Biochemist: The target is a minor tail protein from Gaiavirus, or possibly one domain of it: MRTRTLEVIAPITPDMEVDVLRWLNRESFEIMAEDRGLMVIDYIETELDPKTISRESRELMPDARWVEFKVVCKYQPEIEELLNQHLGRQDD

The starting binder is a nanobody: EVQLVESGGGLVQPGGSLRLSCAASGYTFSIDLMGWYRQAPGKGREFVAAISRGGRTLYADSVKGRFTISRDNSKNTVYLQMNSLRAEDTAVYYCAAGGFSRIATPYWGQGTQVTVSS

Here is the predicted structure of the unmutated complex.
């Protein structure tokens, strides 16, 4: 089994917090990962410092909190090239 | 870009049925999950149901047993069959779609009104 980390960054505004959390949560990521042959083994949410977000993005969504979702997955080596095609290559 | 167009809303009596459709177009290869949310007047947007690329489904407790989500992969279309409708199901129903991406916000449709009138 190989390990792959999927990283997703999303803006969360006060008026959309419930809807975004329902879409961007561990259960939803588990379902999406399973369809691509990935088994979720860890799930980490981290609130990012606004200074790490581009000025353009911050100006478009000034009230947003920025959250990084790290979804750590196991998968069979045989599907590596398919995953690279669909999700991009991992850094080596 | 992905565009979502909902249809099938309308006026129905309590106990009645409606079938909603949501057609996706554009770069649909990036979609891993499609679903439905609803918003009643003066309330927040509420999760209703979702379906994955592989056909796995999720339902809000308030609609389990009454609503069925399904998809037609050949048409990039998701359906919501709503049975045993109640007044509290009255809302604008929005289609949503999303997947893995580095910066993720779901794509949203413009909504279709469902009114259950007693």
């Amino acid at each position: 089994m190989r390990t792959r980390t999927l990283e997703v960054i999303a803006p969360i505004t006060p008026d959309m917090e419930v809807d975004v959390l329902r879409w961007l949560n561990r259960e939803s990521f588990e379902i999406m990962a399973e369809d691509r042959g990935l088994m979720v083994i860890d799930y980490i949410e981290t609130e990012l410092d606004p200074k790490t977000i581009s000025r353009e993005s911050r100006e478009l969504m000034p009230d947003a909190r920025w959250v990084e979702f790290k979804v750590v997955c196991k998968y069979q080596p045989e599907i590596e090239e398919l995953l690279n095609q669909h999700l991009g290559r991992q850094d080596d | 870009e992905v565009q979502l167009v909902e249809s099938g809303g309308g006026l129905v009596q309590p106990g009645g049925s409606l079938r909603l459709s949501c057609a996706a177009s554009g770069y649909t290869f990036s979609i891993d999950l499609m679903g439905w949310y609803r918003q009643a007047p003066g309330k927040g947007r509420e999760f209703v149901a979702a379906i994955s690329r592989g056909g796995r489904t999720l339902y809000a407790d308030s609609v389990k047993g009454r609503f069925t989500i399904s998809r037609d992969n050949s048409k990039n279309t998701v359906y919501l069959q709503m049975n045993s409708l109640r007044a509290e199901d009255t809302a604008v129903y929005y289609c949503a779609a999303g997947g893995f991406s580095r910066i993720a916000t779901p794509y949203w449709g413009q909504g279709t009104q469902v009114t259950v009138s007693s």

How does it sit?

Structural biologist: The structures are models, so every binding effect is a prediction, not a measurement. Numbering runs sequentially along each chain, without an antibody scheme. The binder lies against a largely helical surface. Its L33, Y37 and A96 surround target W23, while its F100 nestles among target L6, F29, M32, A33 and L87. Binder D32 forms a salt bridge with target R36, CDR2 hydrogen-bonds to target D35, and binder R56 pairs with target E34.

Biochemist: Does L33M+M34Y+S101W give better predicted affinity than the starting design has?

Structural biologist: No, about equal, so the start remains the running best. In CDR1, M33 touches target W23 and M32 as leucine does, and Y34 only grazes W23. In CDR3, W101 reaches target R36, L83, H86 and L87, where serine has no steady partner. But the pose shifts, and binder L58 leaves target E27 and I31. Gains and losses may cancel.

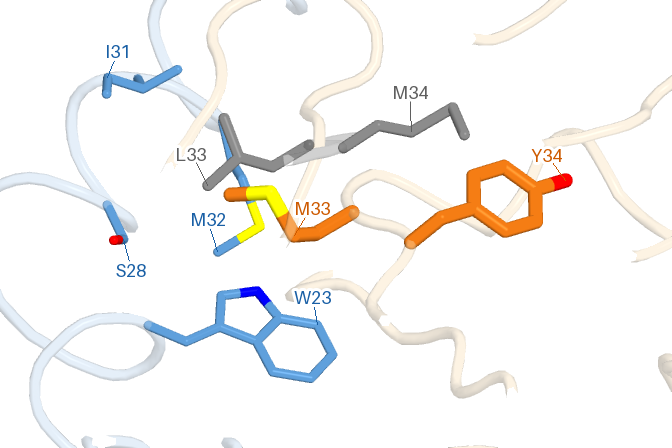
L33M and M34Y near target W23, I31 and M32, with old side chains gray, new ones orange and target residues blue. These views use one predicted model apiece and draw its polar contacts as dashes; some don't hold up in repeat predictions, and the text doesn't count them.

Biochemist: Tell me what D32F+L58P does to modelled affinity.

Structural biologist: It lowers it, and the mutant has no reliable placement. Phenylalanine cannot keep the salt bridge to target R36. Proline replaces a CDR2 leucine resting on target E27 and I31, and it constrains the backbone. Either could be responsible.

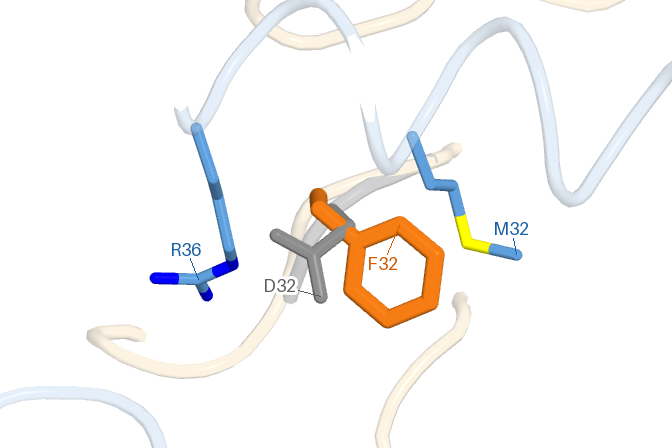
D32F beside target M32 and R36, with the mutant laid onto the earlier pose.

Biochemist: Good or bad for predicted binding: G54L?

Structural biologist: Neither. This CDR2 position hydrogen-bonds to target D35 through its backbone, and leucine preserves that while adding side-chain contact. A greasy group probably gains little against a carboxylate. We keep glycine.

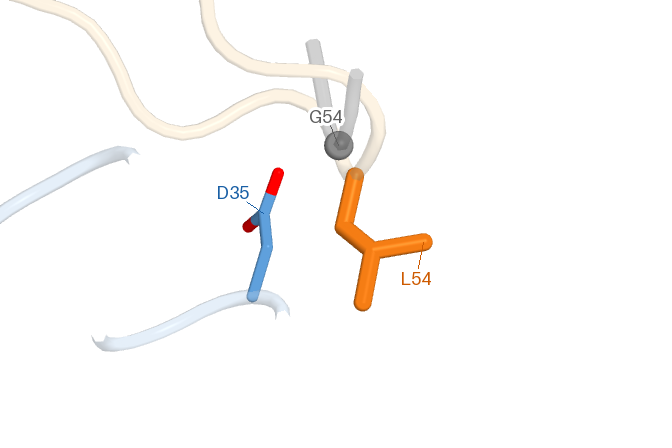
G54L beside target D35.

Biochemist: Which direction does computed binding move with R56N?

Structural biologist: It stays about flat, though the mutant's pose is uncertain. The CDR2 arginine lies on target I31 and pairs with E34. Asparagine is shorter and neutral, so the salt bridge may be dispensable, but I cannot say what replaces it. Arginine stays.

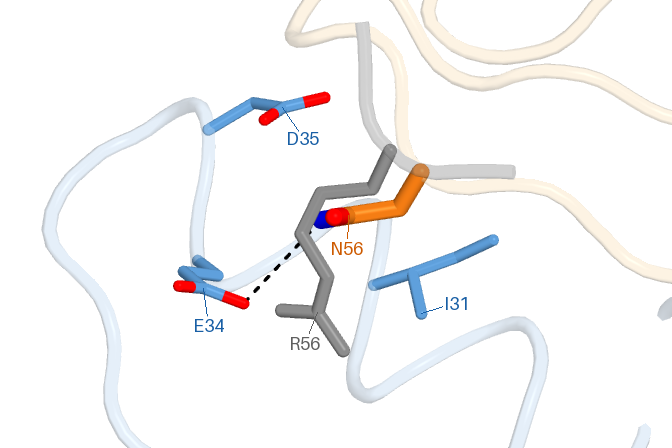
R56N near target I31, E34 and D35.

Biochemist: Does F29D+D32I+R53H reduce the expected affinity?

Structural biologist: Yes, and the model cannot settle on a pose. In the running best, binder F29 touches target H86, binder D32 pairs with target R36, and binder R53 makes a backbone hydrogen bond to target D35. Losing the acid at 32 is again a suspect, but the other mutations could contribute.

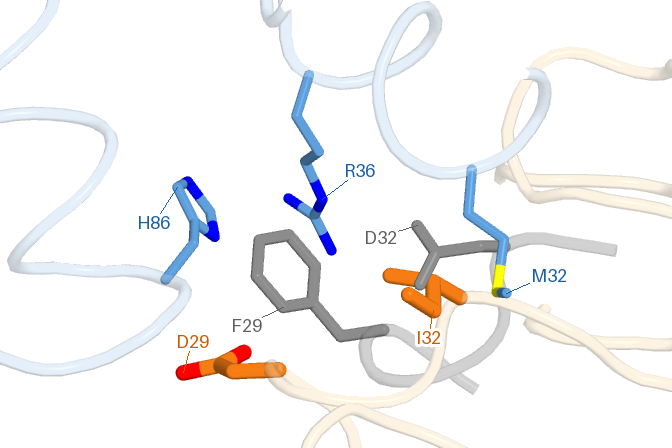
D32I and F29D near target M32, R36 and H86.

Biochemist: Tell me plainly whether D32A+G98R helps or harms predicted binding.

Structural biologist: It harms, leaving no trustworthy pose. Alanine removes the charge facing target R36. In CDR3, glycine 98 only brushes target W23, and a long, charged arginine may be hard to fit there. I cannot separate the two effects.

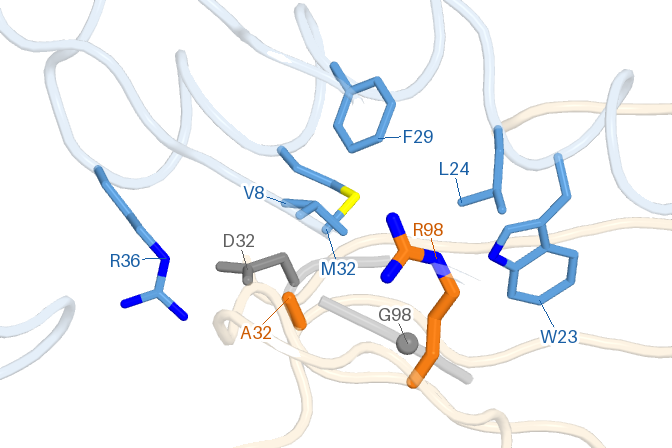
G98R and D32A near target W23, L24, M32 and R36.

Biochemist: Does T105I give better modelled affinity than the running best has?

Structural biologist: Yes, and it becomes the running best. This CDR3 threonine has no lasting contact, whereas isoleucine rests against target P11. Trading a hydroxyl for more hydrocarbon plausibly suits the nonpolar proline ring. As a lone mutation, it earns the credit.

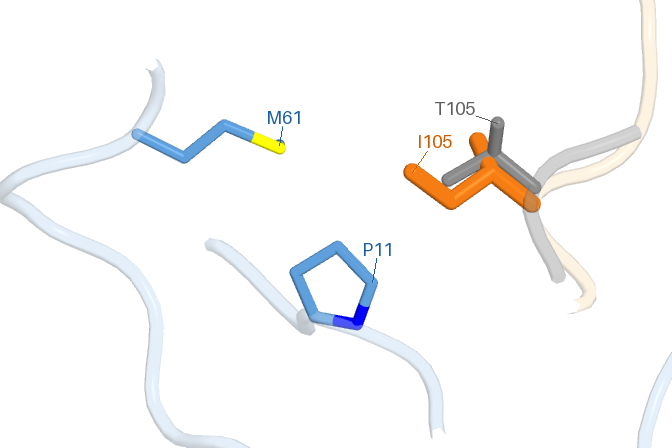
T105I near target P11 and M61.

Biochemist: What does R53Q+R102P+P106V do to predicted affinity?

Structural biologist: It raises it, and all three carry forward. Q53 keeps the backbone hydrogen bond to target D35 without putting a positive charge beside target R36. Where R102 only skims target I9, P102 hydrogen-bonds to that strand, backbone to backbone. V106 retains proline's contact with target W23 and adds L24. Some framework contacts with target D19 and R22 disappear. Less repulsion and a better seated CDR3 could both help, but their shares are unknown.

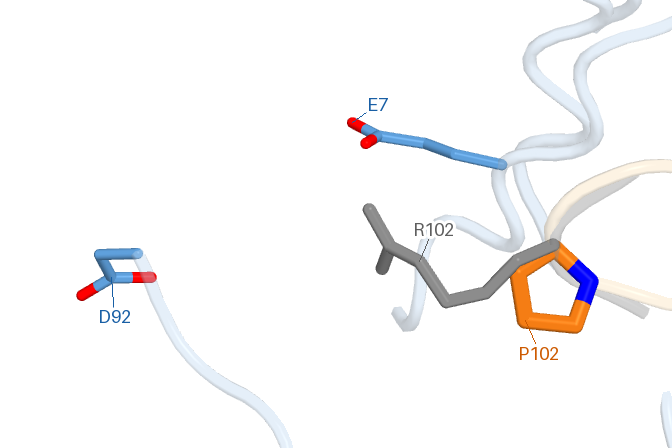
R102P near target E7 and D92.

Biochemist: Is D32A+I103Y+V106L good or bad for computed binding?

Structural biologist: Very bad, with no dependable pose. Alanine again forfeits the salt bridge to target R36. Tyrosine enlarges a CDR3 residue that lightly touches target I9 and P11, and leucine reshapes the one against target W23 and L24. Every mutant lacking the binder's D32 has scored as a weaker binder so far, but always with other mutations present.

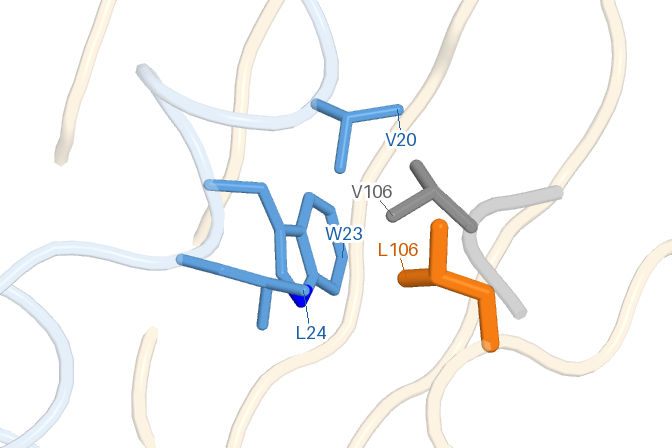
V106L beside target V20, W23 and L24.

Biochemist: Which way does predicted binding move with R56Y+F100W?

Structural biologist: It stays about level, so neither is kept. Y56 lies against target I31, E34 and D35 but loses arginine's salt bridges to those acids. W100 occupies phenylalanine's mostly hydrophobic pocket and also reaches target V71. The effects could offset, although R56N already suggests that the charge at 56 matters little.

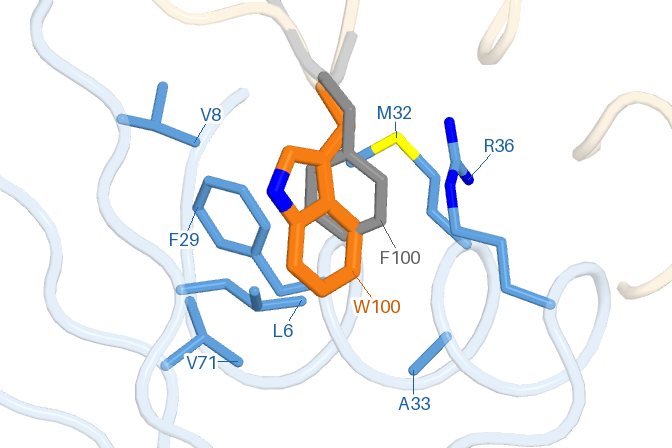
F100W among target L6, V8, F29, M32, A33, R36 and V71.

Biochemist: Does G55T+L58Y reduce modelled affinity?

Structural biologist: Yes, sharply, and the placement becomes unreliable. Binder G55 hardly meets target D35, but glycine allows backbone angles that threonine resists, which could matter in CDR2. Binder L58 sits against target E27, S28 and I31, where tyrosine may be too bulky. Neither explanation is isolated.

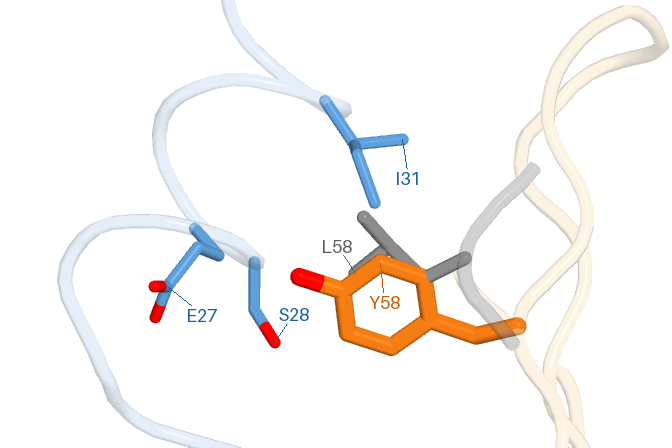
L58Y beside target E27, S28 and I31.

Biochemist: Does F29S+G98S help or harm predicted binding?

Structural biologist: It helps greatly, giving a new running best. By now the binder's position 29 has no steady contact, with either side chain. S98, however, turns glycine's glancing touch into a hydrogen bond with target W23, and binder Y37 regains target D19. A small polar residue plausibly fits where arginine may not. The contacts point to G98S, but F29S could act indirectly.

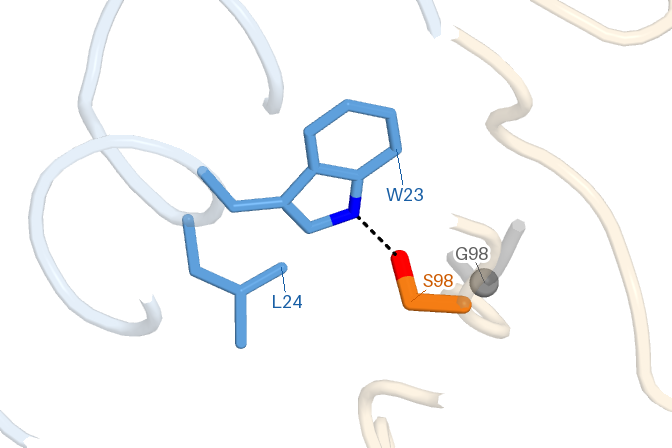
G98S beside target W23 and L24.

Biochemist: Does L33N give better expected affinity than the running best has?

Structural biologist: No, far poorer, and no convincing pose emerges. This CDR1 leucine lies against target W23, I31 and M32. Asparagine is similar in size, but burying its amide among those nonpolar groups is probably costly. That fits the earlier mutant carrying methionine here, which held level.

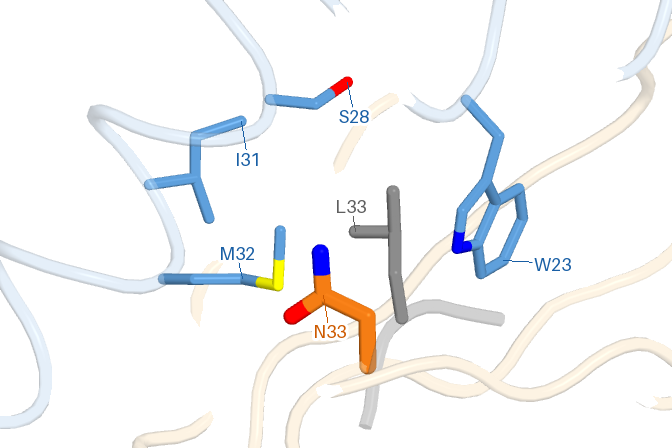
L33N near target W23, I31 and M32.

Biochemist: Tell me what I103R does to predicted affinity.

Structural biologist: It lowers it steeply. Isoleucine rests on target I9, while arginine gives that up and makes a backbone hydrogen bond to target E7. Despite new contacts elsewhere in CDR3, binder Y37 loses its hydrogen bonds to the backbone of target D19 and W23. I infer that the charged side chain suits this spot poorly and unsettles the wider interface.

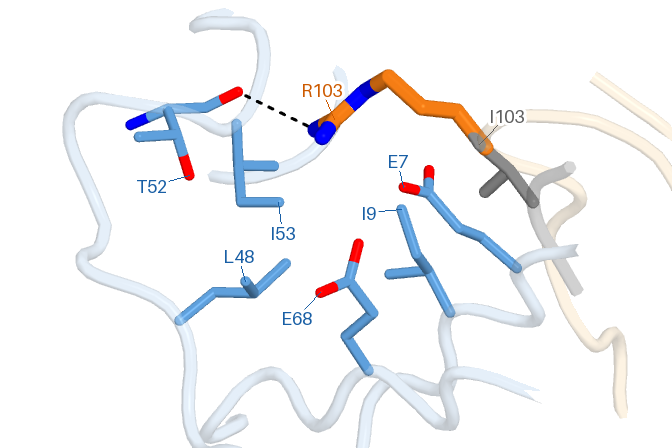
I103R near target E7, I9 and E68, with the old binder laid onto the new pose.

Biochemist: Good or bad for modelled binding: I103F?

Structural biologist: Neither, and isoleucine stays. Phenylalanine preserves the contact with target I9, though binder L33 slips off target I31. Nonpolar character seems to matter more than exact shape here. It also suggests that size alone doesn't explain the earlier loss with the I103Y combination.

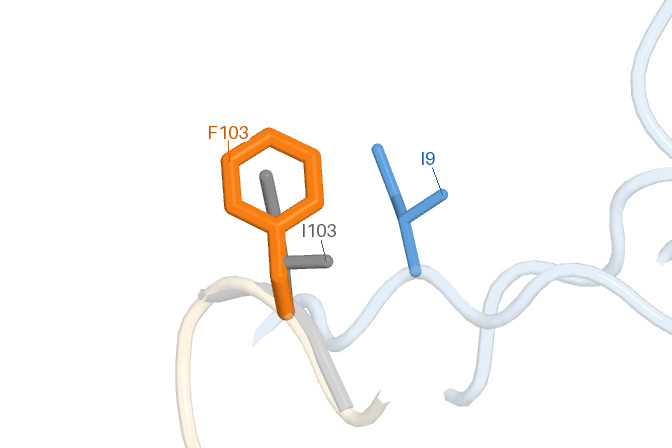
I103F beside target I9.

Biochemist: Which direction does computed binding move with P102R?

Structural biologist: It stays roughly flat, so proline remains. Restoring arginine keeps the backbone hydrogen bond to target I9, although binder A104 loses touch with target L24. In this background the bond doesn't need proline, which cautions against crediting R102P alone for the earlier gain.

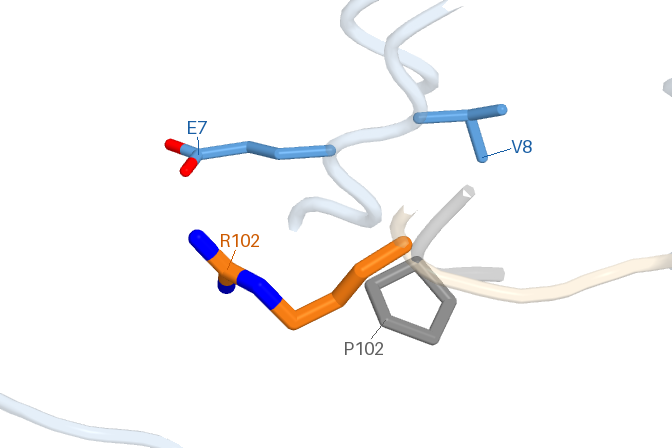
P102R near target E7 and V8.

Biochemist: Which design is best overall?

Structural biologist: The one carrying F29S+R53Q+G98S+R102P+T105I+P106V, with a confidently modelled interface and far better predicted binding than the start: EVQLVESGGGLVQPGGSLRLSCAASGYTSSIDLMGWYRQAPGKGREFVAAISQGGRTLYADSVKGRFTISRDNSKNTVYLQMNSLRAEDTAVYYCAASGFSPIAIVYWGQGTQVTVSS

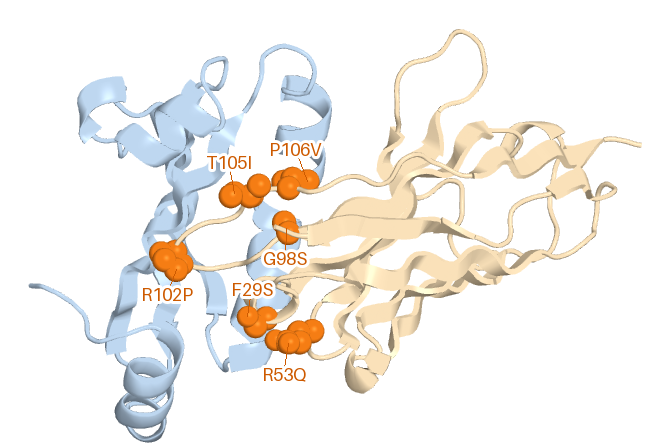
The final complex, with the target pale blue, the binder pale orange and side chains that differ from the start as orange spheres.

Biochemist: What does this target want from a binder?

Structural biologist: The predictions favor nonpolar cover over its helical surface and the neighboring strand. Target W23 is central, surrounded by binder L33, Y37, F47, A50, A96 and V106, with a hydrogen bond from the small S98. An aromatic at binder 100 fills the pocket by target L6, F29 and M32. Hydrophobic side chains at binder 103 and 105 meet target I9 and P11, while the backbone at 102 and 104 pairs with I9.

At the polar edge, the models favor an acid at binder 32 facing target R36, and CDR2 hydrogen bonds to target D35. Binder positions 54, 56 and 102 look tolerant. The clearest things to avoid are a polar residue like asparagine at 33 and a charged one like arginine at 103. Replacing binder D32, G55 or L58, or putting arginine at 98, also looks risky, though that evidence comes only from combined mutations.